Biochemist: The target is RecX from Bacteroidota, a regulatory protein, and this sequence may be one domain of it: MENHEQNVQQAYSKMAQLCSRSEQCSADIRKKILTYEIVDEIVDEIIEKLIAEKYIDDERFARAYVNDKFRFNKWGRVKMRFYLRQKGLSDATIEKGLEKIDEEKYIKVLVKIMKDKAKTIKNKDRFTKMGQIIRYTQGRGFEPELIHRHMNEVLD

The starting minibinder is: MLSEEELEEIYKEYEKVWFVYSVLYMLKEALKEKGENEAAEKVKKILEVLQPLIEDMYDYLAFNGFKDFEYDR

Modelled complex:
């Protein structure tokens, strides 16, 4: 009983410290607590406390994740949505994070990615070049409508 | 988990759906240029249905480890 209470206090303190240093989603924190040999009901209580104290906020996590992956990795929303789903976030939470991306900046990044890819394609007809650009941007998780909307300006 | 060969087969179907999307997009633009705005709007509605299908197929391929979709490092 006393050793279990010490484990609970150590897990809580460590998780609060981690959350203070960087955004954490609730599923990742639950996974980390599993190393402390704490029964599931108490793990739930620790997570609820961390949420109540605002150490954990999955919507805030989604916004930070989206900002990081868009700014530094140049991912499209389809790819970011996939990985956020794998982290156990609800679709409603994910969409709130994705909607924070400035649409004009998003399109500028997409067009730049398309133009940079187009420059690497040599001695190909227009349709082959278009297909290669589409394949590249689909793999980075960009939406079909946006890719097609901007294709002519990229090919010209 | 699917084999690499099975994933490549599913990716070929995914590319076919993208091809259909591209053809319909070009049709929509051609209709708009001809002033056939009601017909173009109908094609636009079809595209709006196809886009979530494409996104679901992306998720399926990514979940099964298709090699052309990079994972976070």
């Amino acid at each position: 009983m006393e050793n279990h209470e010490q484990n609970v206090q150590q897990a809580y303190s460590k998780m609060a410290q981690l959350c203070s240093r960087s955004e954490q989603c609730s599923a990742d924190i639950r996974k980390k607590i599993l190393t402390y040999e704490i029964v599931d009901e108490i793990v739930d209580e620790i997570i609820e406390k961390l949420i109540a104290e605002k150490y954990i906020d999955d919507e805030r996590f989604a916004r930070a994740y989206v900002n990081d992956k868009f700014r530094f990795n140049k991912w499209g929303r389809v790819k970011m949505r996939f990985y956020l789903r794998q982290k156990g976030l609800s679709d409603a939470t994910i969409e709130k994070g994705l909607e924070k991306i400035d649409e004009e900046k998003y399109i500028k990044v997409l067009v730049k990615i398309m133009k940079d890819k187009a420059k690497t394609i040599k001695n190909k007809d227009r349709f082959t070049k278009m297909g290669q650009i589409i394949r590249y941007t689909q793999g980075r998780g960009f939406e079909p409508e946006l890719i097609h909307r901007h294709m002519n300006e990229v090919l010209d | 988990m699917l084999s690499e060969e099975e994933l490549e087969e599913i990716y070929k179907e995914y590319e076919k759906v993208w091809f259909v999307y591209s053809v319909l997009y070009m049709l929509k633009e051609a209709l708009k240029e001809k002033g056939e705005n009601e017909a173009a709007e109908k094609v636009k509605k079809i595209l709006e249905v196809l886009q979530p299908l494409i996104e679901d197929m992306y998720d399926y391929l990514a979940f099964n480890g298709f090699k052309d979709f990079e994972y976070d490092r």

Where is the site?

Structural biologist: It is mostly helical, spanning Val78 to Gln86 and Phe127 to Arg149, and faces the binder's first two helices and its tail loop. Every residue we mention above position 73 is the target's, and the rest are the binder's. All structures and verdicts on binding here come from computation, not experiment.

Biochemist: What do Y21K, E55D and D72V do to the starting design?

Structural biologist: Together they are predicted to be strongly deleterious. Tyr21 originally lies against Pro144, Glu145 and His148, Glu55 against Val78, and Asp72 against Trp75. The mutant cannot be placed reliably, so the cause is unclear.

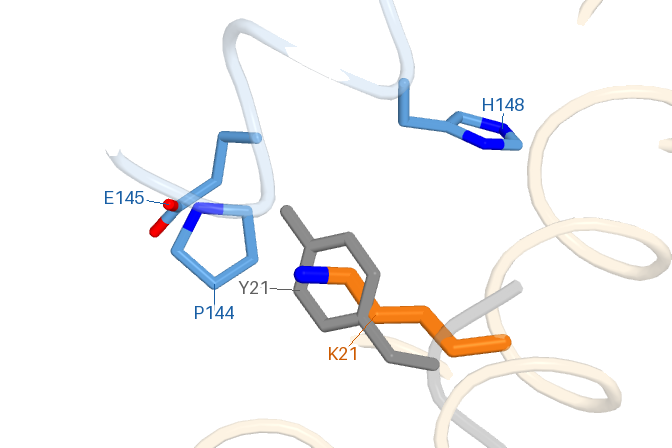
Y21K near Pro144, Glu145 and His148, with the old side chain gray, the new one orange and target residues blue. Here and below, any dashes link polar atoms that lie close in one sampled model; the text goes by what most predictions agree on, which may be fewer bonds.

Biochemist: And I54K, F63Y and E70N?

Structural biologist: This set is also predicted to be strongly deleterious. In the starting design, Ile54 meets Pro144, Phe63 meets Phe82, and Glu70 grazes Lys79 and Tyr83. Putting a charge at a nonpolar contact could be costly, but no trustworthy binding mode emerges.

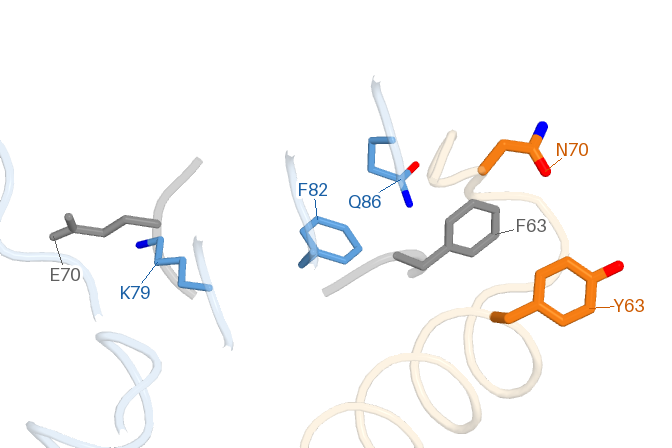
E70N and F63Y near Lys79, Phe82 and Gln86, with the mutant overlaid on the earlier pose.

Biochemist: What about A62L, in the second helix?

Structural biologist: It is predicted to be beneficial and is carried forward. Both alanine and leucine touch Phe82, but the larger nonpolar side chain probably covers more of the ring.

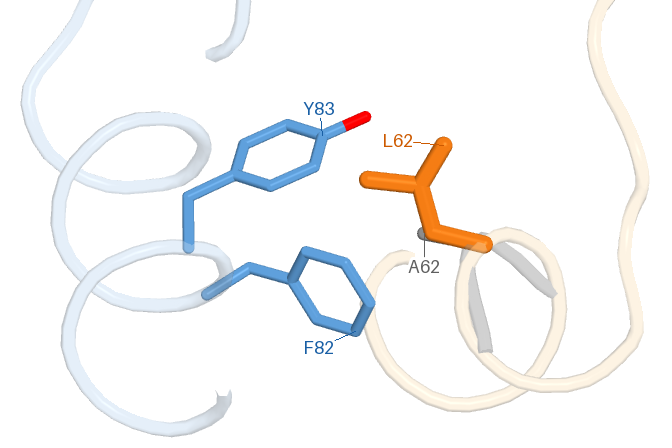
A62L beside Phe82 and Tyr83.

Biochemist: Does adding D59E matter?

Structural biologist: Yes, it is predicted to be beneficial, and it joins Leu62 in the best design so far. Like aspartate, glutamate rests against Phe82 and forms a salt bridge with Arg85. Its extra methylene may let it do both more comfortably.

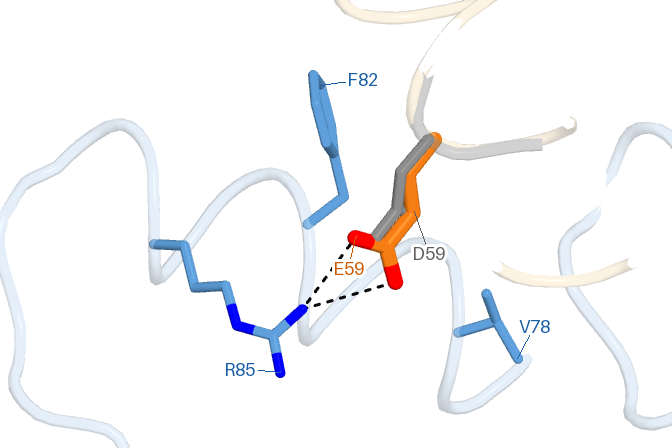
D59E with Val78, Phe82 and Arg85.

Biochemist: How do E15S, Y25Q and F63Y compare with that design?

Structural biologist: They are predicted to be severely deleterious. Ser15 cannot make the salt bridge that Glu15 forms with Arg135, while Gln25 still meets His148 and Tyr63 still meets Phe82. Tyr21 also lets go of Glu145, and Ser22 sits less snugly against His148. The lost charge pair is a plausible cause, though not an isolated one.

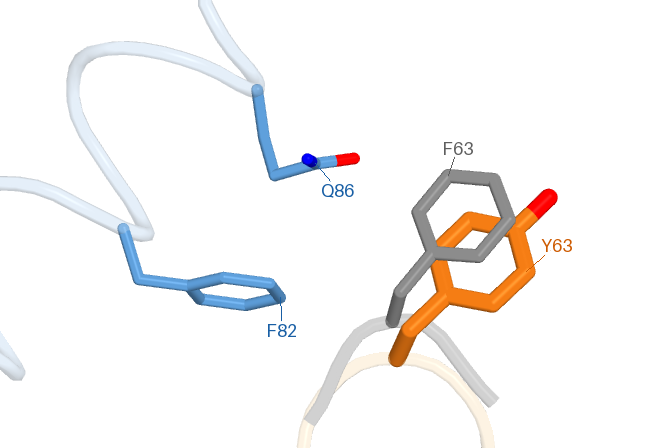
F63Y beside Phe82 and Gln86.

Biochemist: What does Y71G do in the tail?

Structural biologist: It is predicted to be neutral, so Tyr71 stays. The tyrosine hydrogen-bonds to Lys79 and the Gly139 backbone, and lies along Gly139 and Arg140. Glycine instead offers Arg140 a backbone hydrogen bond, which may compensate.

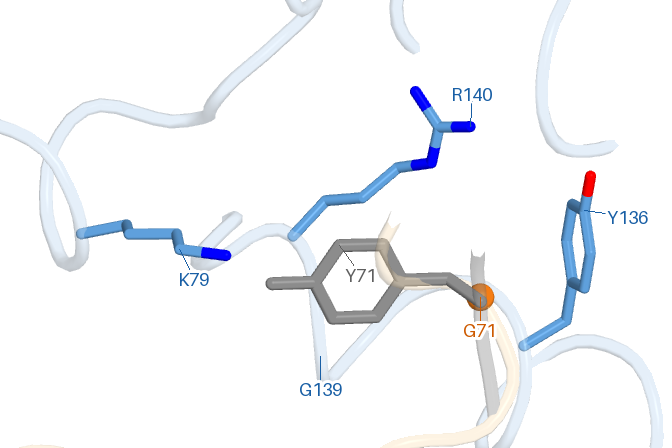
Y71G among Lys79, Tyr136, Gly139 and Arg140.

Biochemist: And F63A?

Structural biologist: That too is predicted to be neutral and is not adopted. Alanine still touches Phe82, while Glu15 settles against Arg135 and Tyr71 against Tyr136. A ring seems unnecessary at position 63.

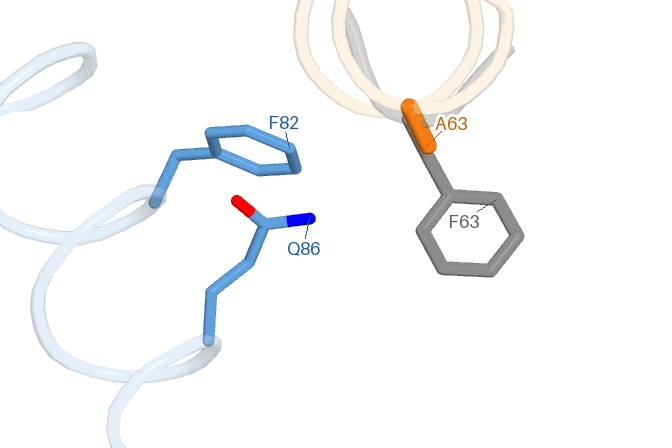
F63A next to Phe82 and Gln86.

Biochemist: What happens with Q51R, L62Q and F69W?

Structural biologist: The combination is predicted to be deleterious. Gln51 rests on Pro144 and hydrogen-bonds to the Glu145 backbone, whereas arginine only brushes the proline. Gln62 keeps Phe82 and adds a hydrogen bond to Tyr83, Trp69 keeps Gly139, and Tyr71 gains Tyr136. The lost backbone bond or the more polar residue beside Phe82 could be responsible.

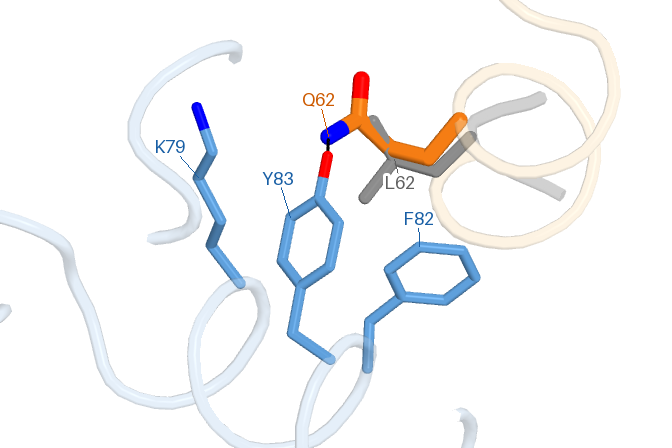
L62Q with Lys79, Phe82 and Tyr83.

Biochemist: How do S22N, E70D and Y71E fare?

Structural biologist: The effect is predicted to be strongly deleterious. Asn22 preserves the hydrogen bond to His148, and Asp70 preserves a salt bridge to Lys117 while adding contact with Tyr136. Glu71 gives up the tyrosine's contacts and only skims Arg135. Tyr14 gains a hydrogen bond to Gln138, but Trp18 leaves Ile147 and His148. Since glycine is tolerated at 71, losing that ring is unlikely to explain everything.

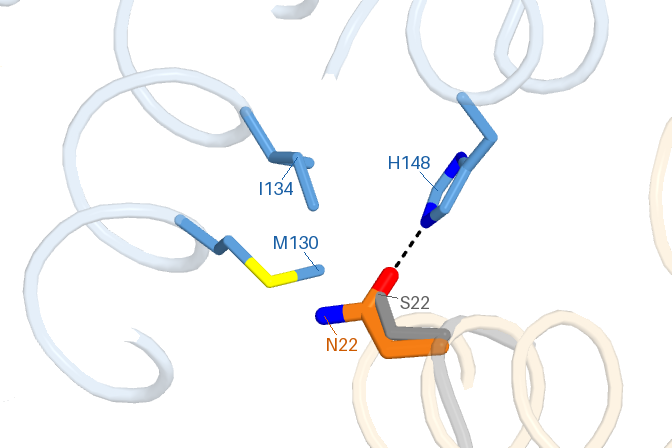
S22N near Met130, Ile134 and His148.

Biochemist: What about W18T, E48D and D72F?

Structural biologist: They are predicted to be beneficial, and all three are carried forward. Trp18, in the first helix, spreads over Ile134, Gln138, Pro144, Ile147 and His148; threonine trades that for a hydrogen bond to Gln138. Tyr14 now bonds to Gln138 too, although Ser22 loosens against His148. Phe72 lies against Arg135, where Asp72 only grazed Arg140, and neither residue at 48 makes lasting contact. Polar pairing at Gln138 or a ring beside arginine may help, but the credit cannot be divided.

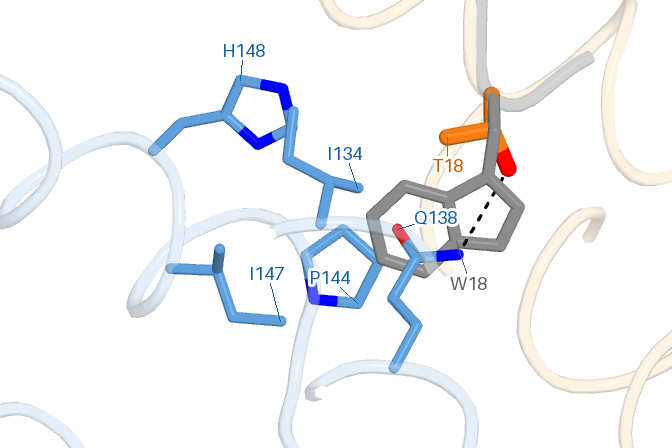
W18T with Ile134, Gln138, Pro144, Ile147 and His148.

Biochemist: What does F19A do to this new design?

Structural biologist: It is predicted to be neutral, so Phe19 remains. Its contact with Phe127 disappears, suggesting that this aromatic pairing contributes little.

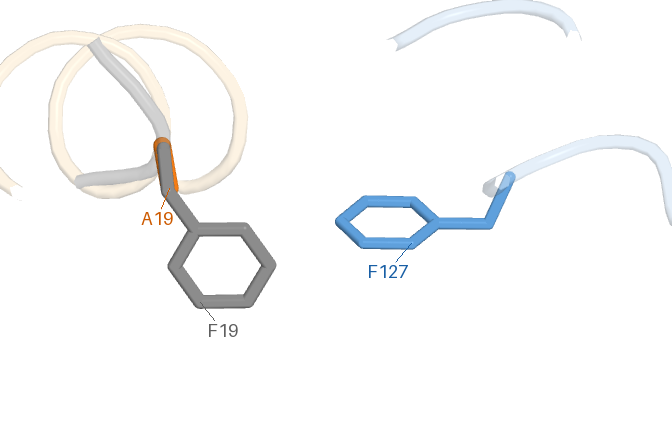
F19A opposite Phe127.

Biochemist: And removing a hydroxyl with Y58F?

Structural biologist: The edit is predicted to be neutral and is left aside. The ring still sits against Val78, Lys79, Gly139 and Gly141, but the hydrogen bond to the Gly139 backbone goes, as does Phe72's contact with Arg135. Both appear dispensable.

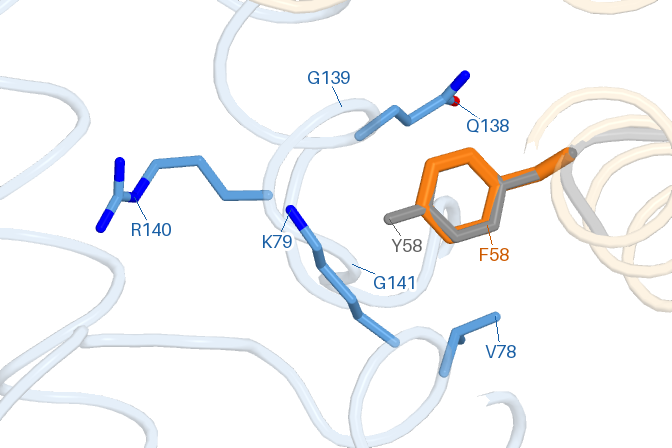
Y58F amid Val78, Lys79 and Gln138 through Gly141.

Biochemist: What about Y14T, in the first helix?

Structural biologist: This single edit is predicted to be strongly deleterious. Tyr14 hydrogen-bonds to Gln138, while threonine, presumably too short, makes no lasting contact. Tyr58 gains contact with Gln138 and Phe72 leaves Arg135. The latter is harmless in Y58F, which points to Tyr14's own reach and bond.

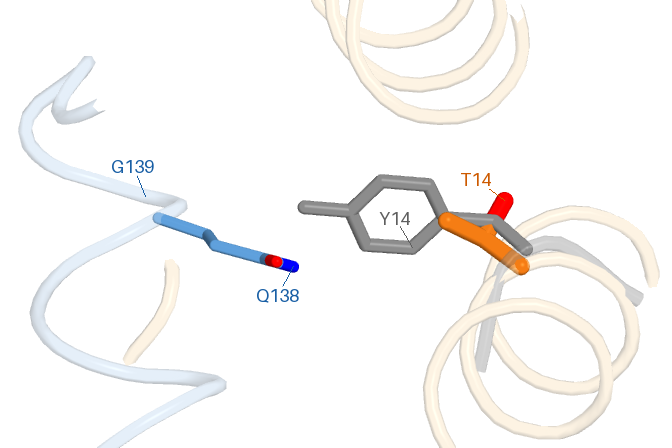
Y14T near Gln138 and Gly139.

Biochemist: How do Y25F, Q51R and F63H perform together?

Structural biologist: This mutant is predicted to be deleterious. Phe25 retains His148 and Arg149, and His63 retains Phe82. Arg51 again loses the backbone hydrogen bond, with only glancing contact at Pro144 and Glu145.

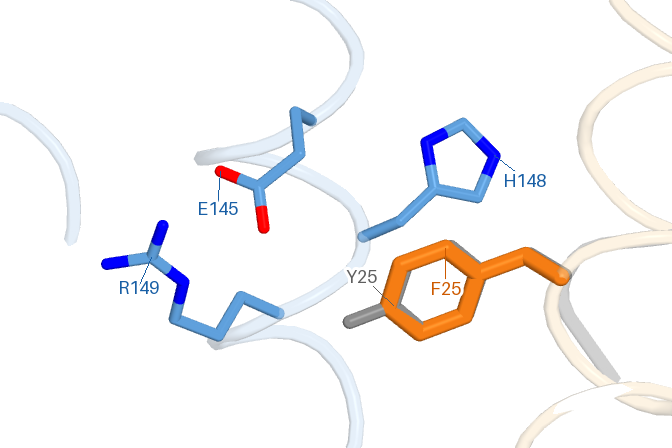
Y25F beside Glu145, His148 and Arg149.

Biochemist: And Y25F alone?

Structural biologist: By itself it is predicted to be neutral, and Tyr25 stays. Either ring lies against His148 and Arg149, so the hydroxyl seems optional. That shifts suspicion for the previous result to Q51R or F63H.

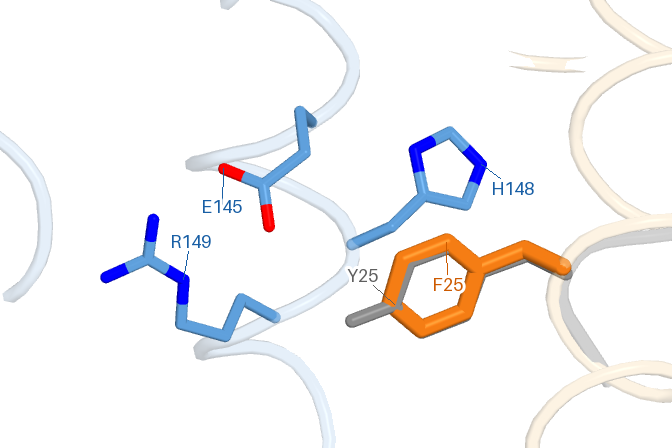
Y25F alone, with Glu145, His148 and Arg149.

Biochemist: Does F69S change anything?

Structural biologist: It is predicted to be neutral and is not kept. Serine loses the contact with Gly139, but Phe72 takes it up and Asp68 forms a salt bridge with Lys79. The tail apparently rearranges to compensate.

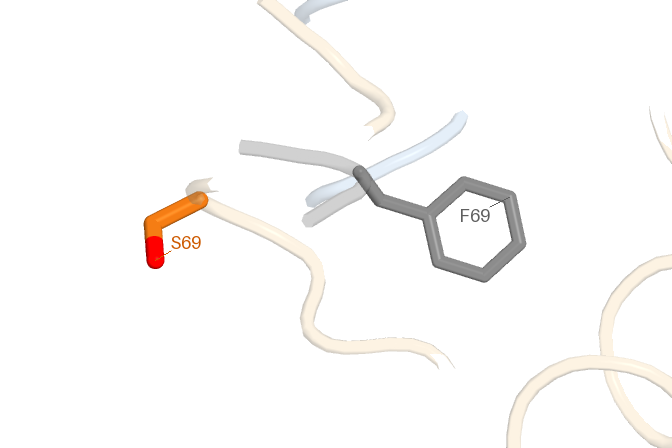
F69S, with the old binder overlaid on the new pose and no target residue near enough to draw.

Biochemist: What about Y11S?

Structural biologist: Again the edit is predicted to be neutral, leaving Tyr11 in place. Although it hydrogen-bonds to Arg135 and Gln138 in the starting design, it now only brushes Arg135, so serine's lack of contact probably costs little.

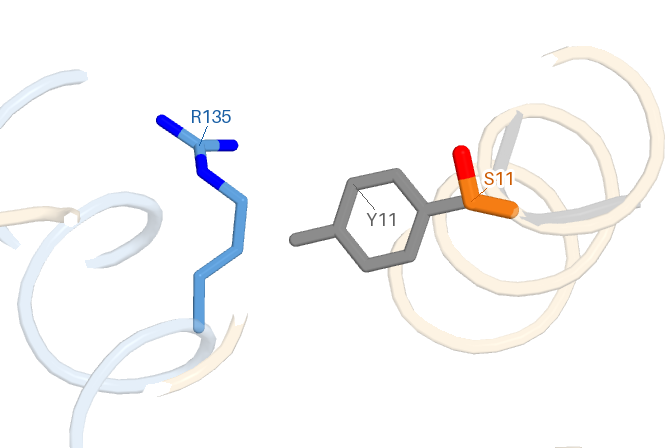
Y11S near Arg135.

Biochemist: And Q51Y, E59D and E70I?

Structural biologist: As a group they are predicted to be severely deleterious. They replace Gln51 at Pro144 and Glu145, undo the favorable lengthening at 59, and remove the charge with which Glu70 now pairs with Lys79 and Arg140. Any could matter, but the mutant's placement is too uncertain to say.

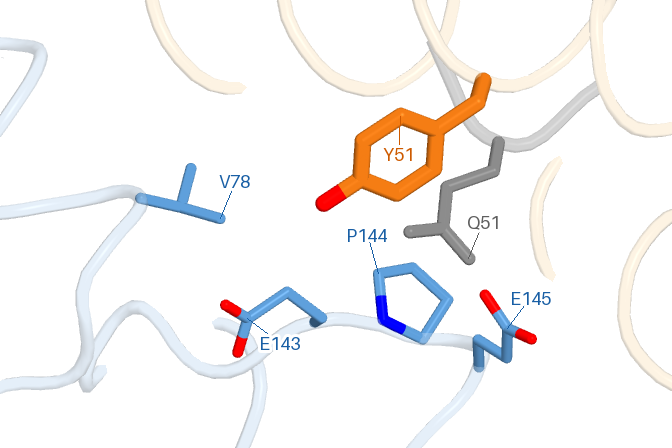
Q51Y with Val78, Glu143, Pro144 and Glu145.

Biochemist: What do Y58W, E70Q and R73W give?

Structural biologist: The result is predicted to be deleterious. Trp58 keeps the tyrosine's neighbors, adds Phe82, and moves its backbone hydrogen bond from Gly139 to Gln138. Leu62 gains Tyr83, and Phe72 shifts from Arg135 to Arg140. Trp73 loses arginine's faint touch on Arg135, and uncharged Gln70 loses the salt bridges to Lys79 and Arg140. Those bridges may outweigh the added contacts, though no edit is isolated.

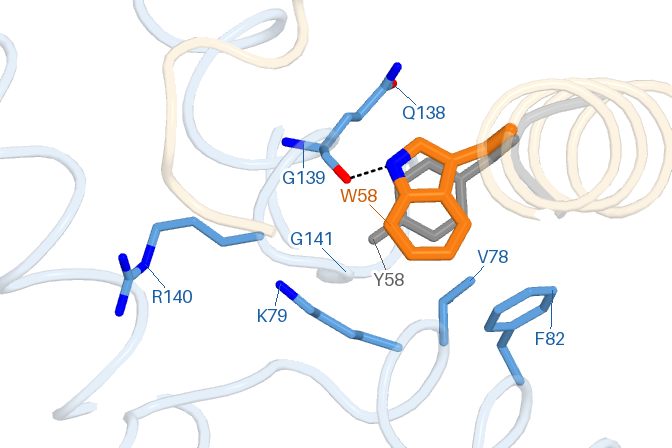
Y58W among Val78, Lys79, Phe82 and Gln138 through Gly141.

Biochemist: Which design is best overall?

Structural biologist: The one carrying W18T, E48D, D59E, A62L and D72F. It is predicted to be far better than the start, with a confidently modelled interface: MLSEEELEEIYKEYEKVTFVYSVLYMLKEALKEKGENEAAEKVKKILDVLQPLIEDMYEYLLFNGFKDFEYFR

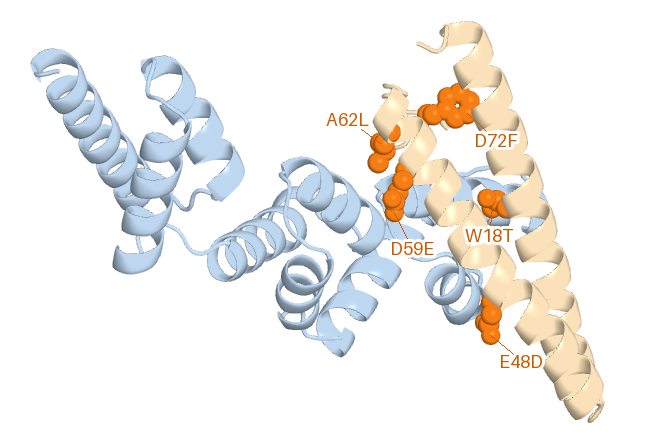
The final complex, with the target pale blue, the binder pale orange and the changed side chains as orange spheres.

Biochemist: So what does this target want from a binder?

Structural biologist: The predictions favor a nonpolar leucine at 62 against Phe82, the longer acid, glutamate, at 59 for Arg85, and a long hydrogen-bonding side chain, tyrosine, at 14 for Gln138. Single edits support each of these. Thr18 at Gln138 and Phe72 at Arg135 are favored only as a set with Asp48.

With less certainty, they favor keeping Gln51 for the Glu145 backbone, Tyr21 and Ile54 against Pro144, and acids at 15 and 70 facing the target's basic residues. Tyrosine or phenylalanine serves at 25 and 58, while the rings at 11, 19, 63, 69 and 71 each appear expendable in the designs where they are removed singly. The clearest thing to avoid is shortening Tyr14. Replacing Gln51 or Glu70 also looks risky, since every mutant that does so is predicted to be deleterious, though always alongside other edits.